# Antibody loops against a Longimonas Smr domain-containing protein

The target, an Smr domain-containing protein from Longimonas: MIQLDDDGTTVTLDLHGLTVDEALAVTRRTLDLAEARGRVTLKVIHGHSTSGTPGQRTIKTALYNALEQGFLQRYQSNHHRQQGALILSLGVAQTNTAERIRSTEVWPP

The starting antibody Fv: VH: EVQLQQSGAELVRPGASVKLSCTASGFKHTTALFHWVKQRPEQGLEWIGRITPNRGTTEYDPSFQGKATITADTSSNTAYLELSSLTSEDTAVYYCTREDYEYGSRRFYWGQGTSVTVSS VL: DIQMTQSPASLSASVGETVTITCRASGNFLRFFAWYQQKQGKSPQLLVYNDDILADGVPSRFSGSGSGTQYSLKINSLQPEDFGSYYCQHDGVLWTMTFGGGTKLEVK

Backbone model:
């Protein structure tokens, strides 16, 4: 089961335990819904691990590649990198009590 | 009862532009994405792109970049498709479709389609 | 990216026959697989969603099955109103709408 929390302002998505492709798909869907429901922040938890093999794809490297040249590219100037997480600034709140994003809307991918 | 109502048929000349509309009603959620789909005569279905309400974020199939522009007006639950520089290849029926969610299922509801005919 | 191969592209059958249409995807993360029927001049109509759940009002002679990369639509005992085009659809890892190429089911 995917771990997702939506408090009406910040959406927190934990990608721990997913494959890279699953993580990208869930992140993309969660971002779509967070934007649609006027959330302010999307926090994507990807963990601390880096590949021990040069060039090996991880959730972290895939997310950073999406920031540079993929579906996250519009957030190149509106994000913050934390240890183990990527935080996207989506804008100011546009919907006060819009329905909470449920994990069943983003998972399974 | 959920419904997607599309604007009427268009007969247009090559080189012109056209803007189609799709208005949603009866849906529980105002936050689902709108998609546009093209179907040329006797051909299959082609996804054009989608728009995220509120933020207005769009994504297009690469083959429709520069041809299609999708916009929305969330206050009227209406999505729009603008097609530019029309040619005979743009003669098609254009469908809008919209997600509605129930327990992790994605169900797409379809409008009735808008016929666009490009002729000299 | 994920490609859909729908087969057959066309199919001739008689009323009363049972037919099967298949879709194969190039990837293994498919979710929300759906089947649509489209009659001449009409919009696509949902038949099956979530792989095997019949939409409201769809006769029980239709059934969907499959998992992973291969999915099938079976129509038992064809009726005259079943002739037309059929499309599979999924939104896999890209969360877009990806359609199979279609199957035109014609009366023999």

The starting Fv sits on a helical stretch of the target from Asp21 to Arg37, which mixes charged side chains with small alanines, and reaches nearby loops and the C-terminal tail. Antibody residues are marked VH or VL, and unmarked residues belong to the target. Numbering is sequential along each chain.

Every structure and outcome here comes from computation, and binding has not been measured. Each variant is built on the best design so far and compared with it.

## CDR-L3 and the other loops along the helix

What does VL W95G do? The tryptophan lies against Ala25 and Arg29 and hydrogen-bonds to the Ala25 backbone.

Prediction: The substitution stabilizes the complex and is kept. Glycine only grazes Arg28, so direct contact does not explain the gain. Removing the bulky ring may let the loop settle against the helix.

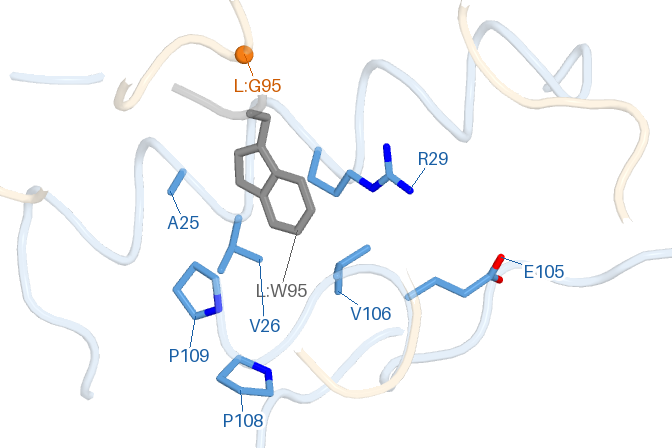
VL W95G near Ala25 and Arg29, with the old side chain gray, the new one orange and target residues blue. Dashes in these pictures mark polar contacts in a single prediction; the description keeps to bonds found in a majority of the models.

How does VH L33S + N54I + G104L with VL V93T fare? VH Leu33 touches Asp32, VH Asn54 hydrogen-bonds to the Ala36 backbone, VH Gly104 brushes the tail, and VL Val93 meets Leu24.

Prediction: This variant ranks lower, and the pose shifts. The new isoleucine and leucine find contacts at Ala36 and Arg37 and at Thr104 and Glu105, respectively. Serine and threonine touch little, so lost nonpolar packing may outweigh those gains.

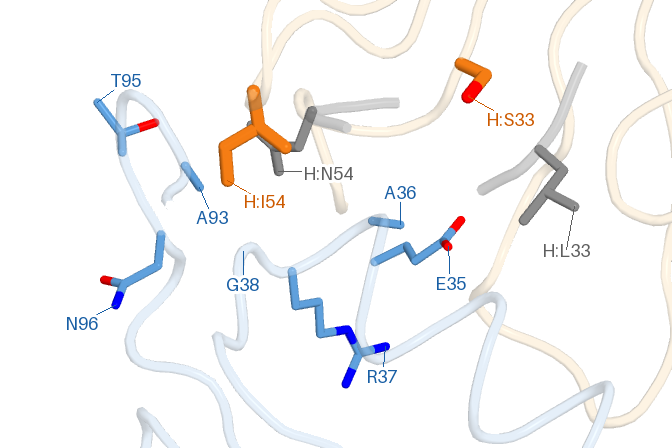
VH N54I + L33S beside Glu35, Ala36 and Arg37.

What about VL D51T + D91E? Neither aspartate has a steady target contact.

Prediction: Binding is stronger, and both substitutions are carried forward. VL Glu91 forms a salt bridge with Arg29, while VL Thr51 makes no lasting contact. Glutamate's extra reach is the likely reason, though it is not tested alone.

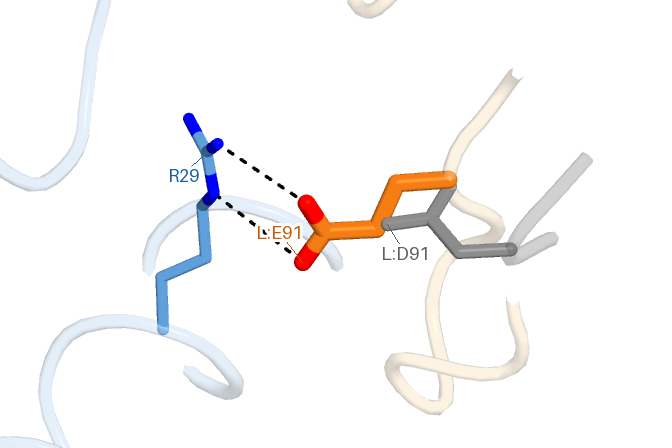
VL D91E with Arg29.

## CDR-L1, CDR-L2 and CDR-H2

What follows from VH T57I with VL F32Y? The threonine hydrogen-bonds to Glu35 and touches Arg74. The phenylalanine nestles among Ala25, Arg29, Trp107 and Pro108.

Prediction: A weaker binder is expected. Isoleucine rests against Glu35 and Arg74, but tyrosine gives up the phenylalanine's contacts and only skims Pro109. Losing that packing could account for the drop.

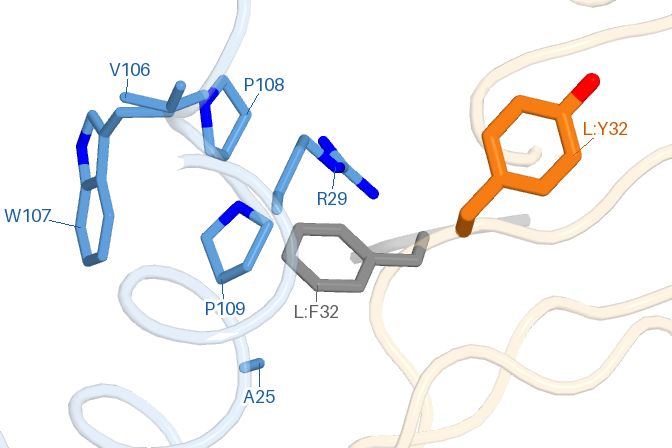
VL F32Y with Ala25, Arg29, Trp107 and Pro108.

How does VH T52K + N54H + R55S with VL F32Q compare? VH Thr52 lies on Glu35 and Ala36. VH Asn54 and Arg55 hydrogen-bond to the target backbone at the helix end and adjoining loops, and VL Phe32 spans helix and tail.

Prediction: The variant ranks far lower, and no reliable pose emerges. Disturbing the backbone bonds and aromatic packing together is probably too much, but the causes cannot be separated.

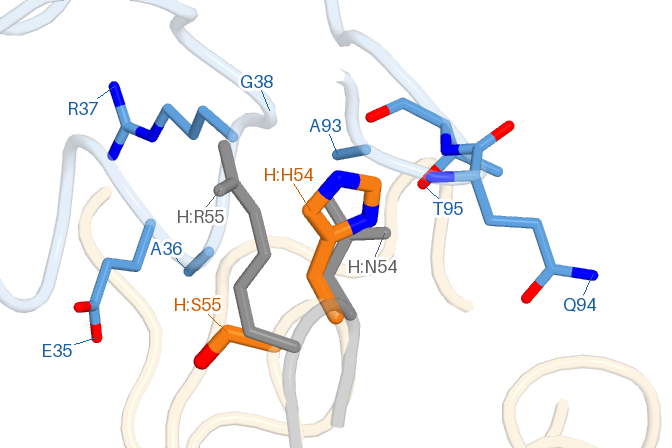
VH N54H + R55S laid onto the earlier design's pose, near Glu35, Ala36 and Gln94.

What does VL F32Y do alone? The phenylalanine still contacts Ala25, Arg29, Trp107 and Pro108.

Prediction: It destabilizes the complex. Tyrosine again barely reaches Pro109, suggesting that this niche accommodates a phenyl ring but not an added hydroxyl. This substitution could by itself explain the earlier decline alongside VH T57I.

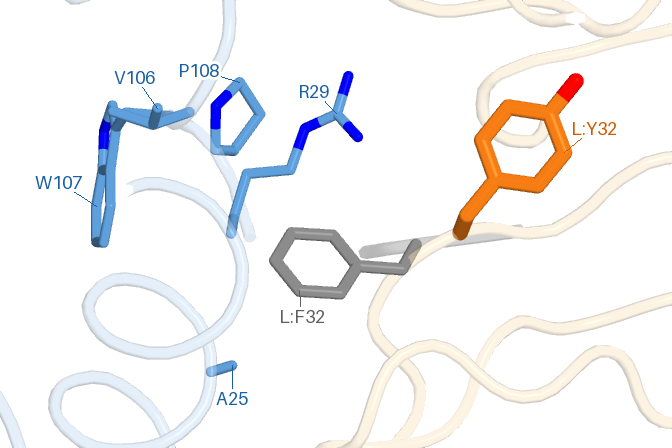
VL F32Y on its own, with Ala25, Arg29, Trp107 and Pro108.

What happens with VH T52H and VL N50F? The threonine sits on Glu35 and Ala36, and the asparagine touches Pro108.

Prediction: Binding is much weaker. Histidine hydrogen-bonds to Asp32 instead, while phenylalanine spreads over Arg29 and the tail from Glu105 to Pro108. These added contacts do not explain the loss, although larger rings might crowd the interface.

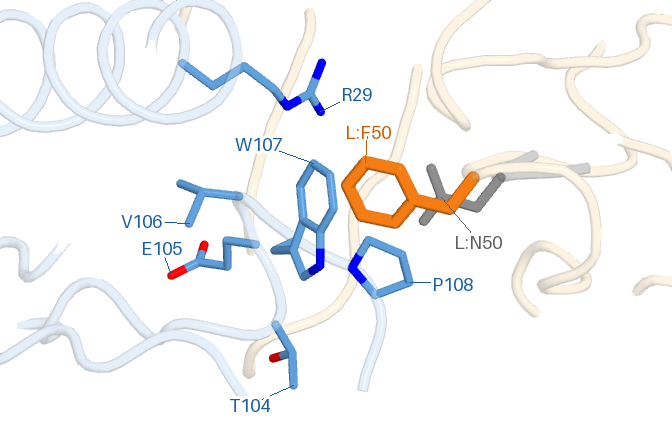
VL N50F with Arg29 and the tail from Thr104 to Pro108.

## The heavy chain around Asp32 and Ala36

What is the effect of VH R50S + Y101M? The arginine forms a salt bridge with Asp32, close to the like-charged Arg28. The tyrosine lies against Leu33 and Glu105.

Prediction: The pair is strongly unfavorable, and the pose moves. Serine makes no steady contact, while methionine meets Asp32, Leu33 and Ala36 but leaves Glu105. Asp32 loses its positive partner and lies near the negative VL Glu91, a plausible penalty.

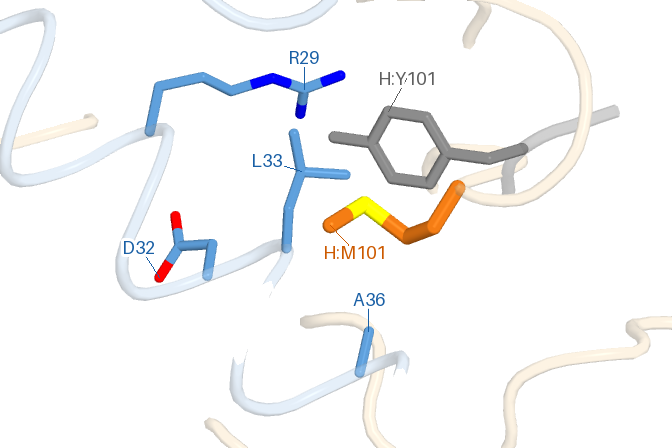
VH Y101M near Asp32, Leu33 and Ala36, with the old binder laid onto the new pose.

Where does VH T31P + T52L + E59T + G104K rank? VH Thr31 hydrogen-bonds to the Ala36 backbone, and VH Thr52 touches Glu35 and Ala36. VH Glu59 has no steady contact here, and VH Gly104 grazes the tail.

Prediction: It ranks lower. Proline and leucine preserve the packing, but proline cannot make the hydrogen bond, and the new threonine and lysine engage nothing steadily. No single cause stands out.

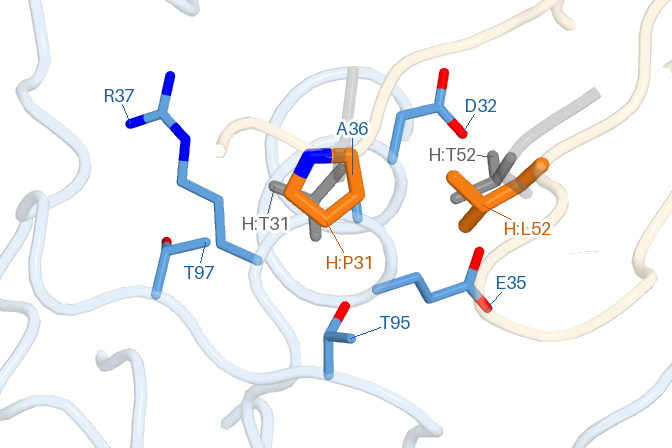
VH T31P + T52L near Glu35, Ala36 and Thr97.

What about VH T31A + L33I + T57I + Y101W? VH Thr31 and Thr57 hydrogen-bond to the Ala36 backbone and Glu35, respectively. VH Leu33 meets Asp32, and VH Tyr101 meets Leu33 and Glu105.

Prediction: A stronger binder is expected, and this becomes the best design so far. Tryptophan retains the tyrosine's partners, VH Ile57 rests on Glu35 and Arg74, and VH Ala31 and Ile33 touch only lightly. VH Glu59 regains a salt bridge with Arg28. Broader nonpolar surfaces may help, but credit belongs to the set.

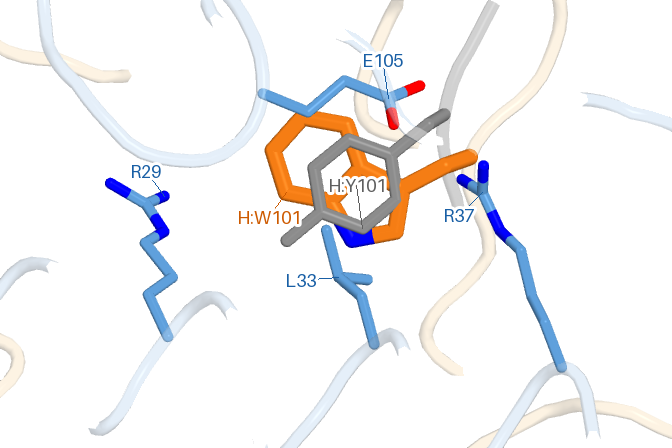
VH Y101W with Leu33 and Glu105.

## The Arg74 edge, the helix and the tail

How does VH I57V + E102Q with VL R31L + F32P fare? VH Ile57 spans Glu35 and Arg74, and VH Glu102 brushes Glu99. VL Arg31 touches Pro108, and VL Phe32 fills its niche.

Prediction: The complex is greatly destabilized. Valine keeps only Arg74, glutamine has no steady partner, leucine meets Ala25, and proline reaches only Pro109. Losing the aromatic ring is a likely contributor.

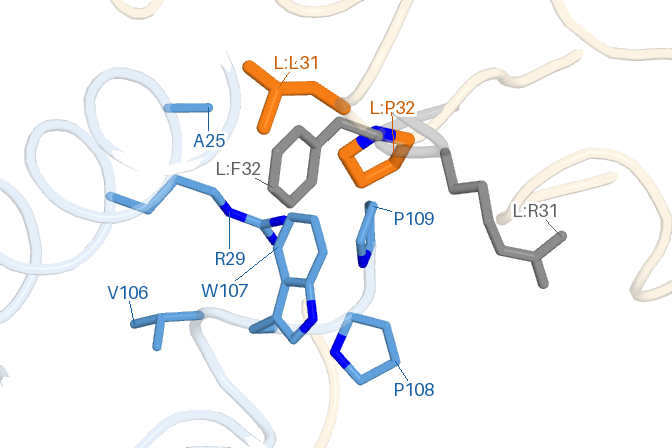
VL F32P + R31L near Ala25, Pro108 and Pro109.

What comes of VH I57S + E59Q with VL E91Q + L94W? VH Ile57 lies on Glu35 and Arg74. VH Glu59 pairs with Arg28 and Arg74, VL Glu91 pairs with Arg29, and the VL Leu94 backbone bonds to Arg28.

Prediction: Binding is far weaker, with a shifted pose. Serine hydrogen-bonds to Glu35 and Arg74, VH Gln59 hydrogen-bonds to Arg28, and tryptophan adds Phe71, but VL Gln91 disengages. These contacts probably cannot replace the salt bridges.

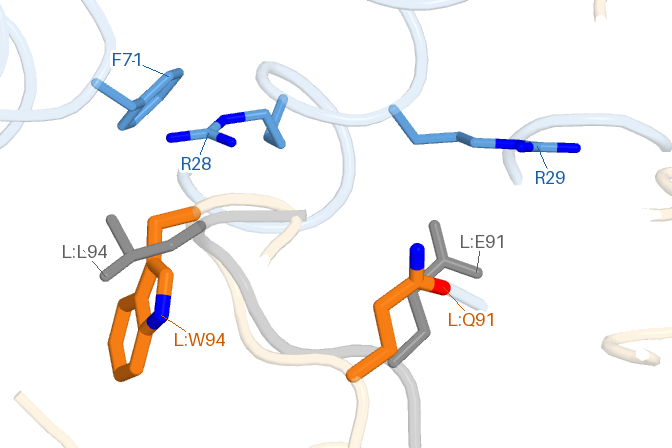
VL L94W + E91Q with Arg28, Arg29 and Phe71.

What does VH Y103R do? The tyrosine's backbone hydrogen-bonds to the target's Glu99.

Prediction: The ranking is essentially unchanged, and the substitution is not kept. Arginine makes the same bond, which suggests that the contact depends little on the side chain.

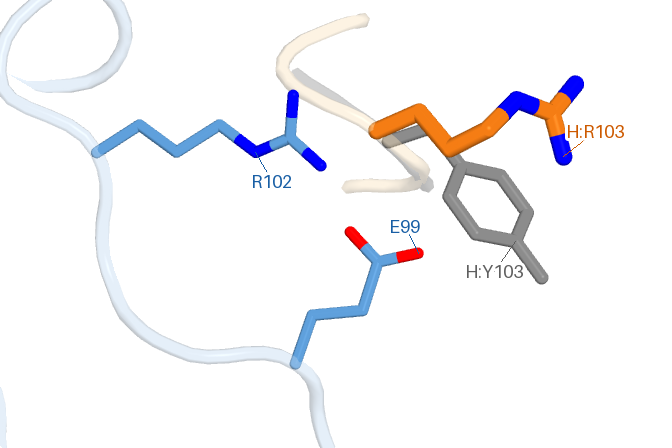
VH Y103R with the target's Glu99 and Arg102.

How does VH H29P + R50H compare? The histidine touches Thr97, and the arginine pairs with Asp32.

Prediction: The combination is unfavorable. Proline only grazes Thr97, and the new histidine scarcely reaches Arg28 or Asp32. Being shorter and mostly neutral, it is probably a poor stand-in for arginine.

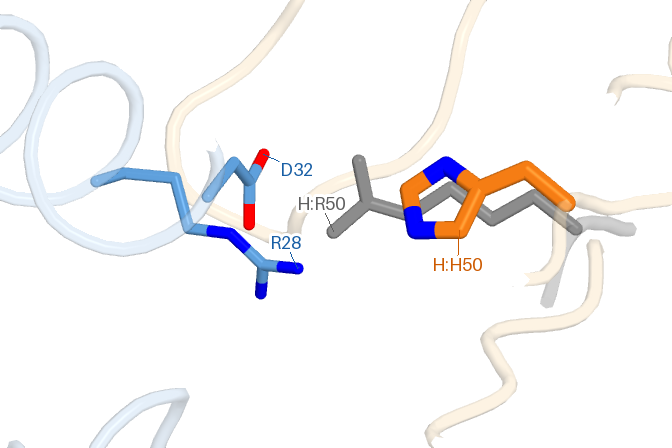
VH R50H with Arg28 and Asp32.

What about VH I57K + G104T? The isoleucine lies across Glu35 and Arg74, and the glycine backbone hydrogen-bonds to Glu105.

Prediction: A much weaker binder is expected. Lysine brings positive charge close to Arg74, and threonine loses the Glu105 bond. Repulsion and a less flexible CDR-H3 could both contribute.

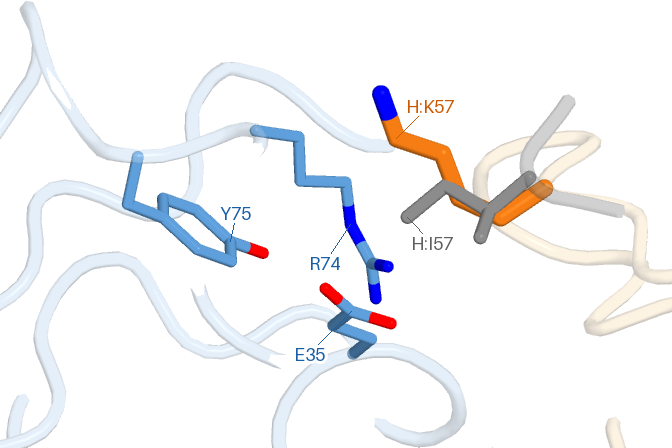
VH I57K with Glu35, Arg74 and Tyr75.

What follows from VH E102I + R106L with VL R31G + F32Y? VH Glu102 brushes Glu99, and VH Arg106 sits near the like-charged Arg29. VL Arg31 and Phe32 both touch Pro108.

Prediction: This variant ranks far lower. Tyrosine barely meets Arg29, and the other new residues have no steady contacts. Any relief of repulsion seems outweighed by lost packing on the tail.

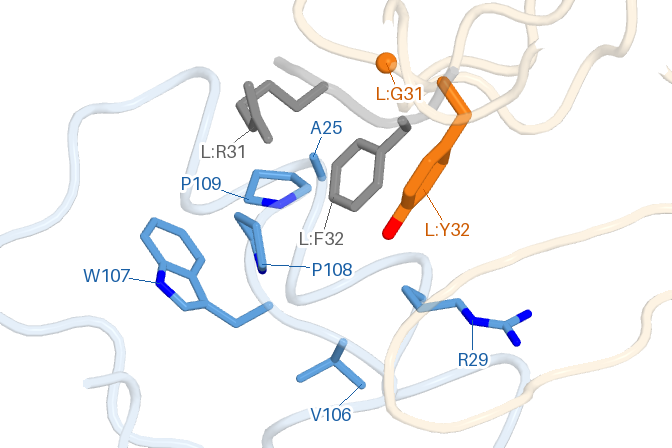
VL F32Y + R31G near Arg29, Trp107 and Pro108.

What is the effect of VH E102I + Y103D? The glutamate grazes the target's Glu99, to which the tyrosine's backbone hydrogen-bonds.

Prediction: The pair stabilizes the complex and is kept. Isoleucine still only brushes Glu99, while VH Asp103 makes backbone hydrogen bonds with both Glu99 and Arg102. The added bond may help despite the like charge of Glu99, but neither substitution is isolated.

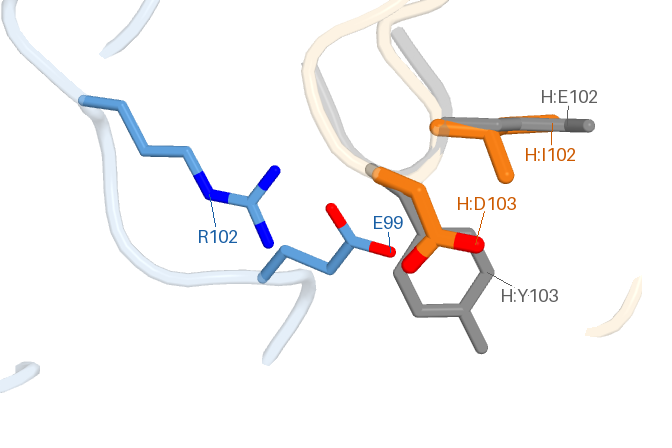
VH Y103D + E102I with the target's Glu99 and Arg102.

## The whole interface

The best design overall combines VH T31A + L33I + T57I + Y101W + E102I + Y103D with VL D51T + D91E + W95G. It ranks far higher than the start, and its interface is predicted with confidence.

Its sequence: VH: EVQLQQSGAELVRPGASVKLSCTASGFKHTAAIFHWVKQRPEQGLEWIGRITPNRGITEYDPSFQGKATITADTSSNTAYLELSSLTSEDTAVYYCTREDWIDGSRRFYWGQGTSVTVSS VL: DIQMTQSPASLSASVGETVTITCRASGNFLRFFAWYQQKQGKSPQLLVYNTDILADGVPSRFSGSGSGTQYSLKINSLQPEDFGSYYCQHEGVLGTMTFGGGTKLEVK

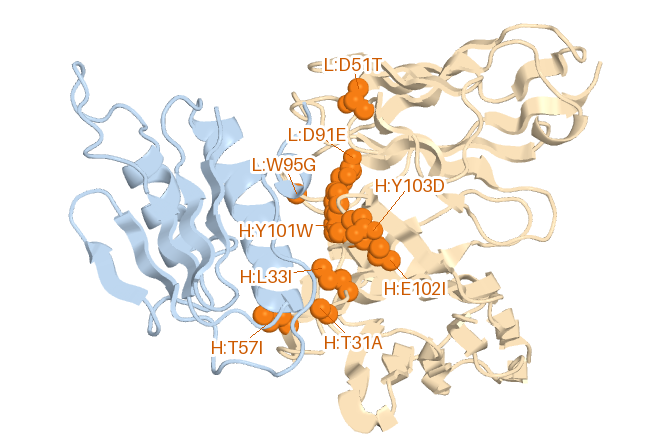
The final complex, with the target pale blue, the binder pale orange and side chains that differ from the start as orange spheres.

The clearest preferences come from single substitutions. The predictions favor phenylalanine over tyrosine at VL 32, among Ala25, Arg29, Trp107 and Pro108, and glycine over tryptophan at VL 95.

The other preferences are inferred from combined changes. The helix appears to want complementary charges: VH Arg50 for Asp32, VL Glu91 for Arg29, and VH Glu59 for Arg28. Nonpolar side chains suit VH 57, where isoleucine covers Glu35 and Arg74, and VH 101, where tryptophan meets Leu33 and Glu105. Polar VH Asn54 and Arg55 hold the target backbone at the helix end and nearby loops, while VH 103 contributes through its own backbone.

The predictions favor keeping VH Thr52 and Gly104 small, since every variant that enlarges either ranks lower. They also argue against neutralizing the salt bridges, placing positive charge beside Arg74, or disturbing the phenyl ring between helix and tail.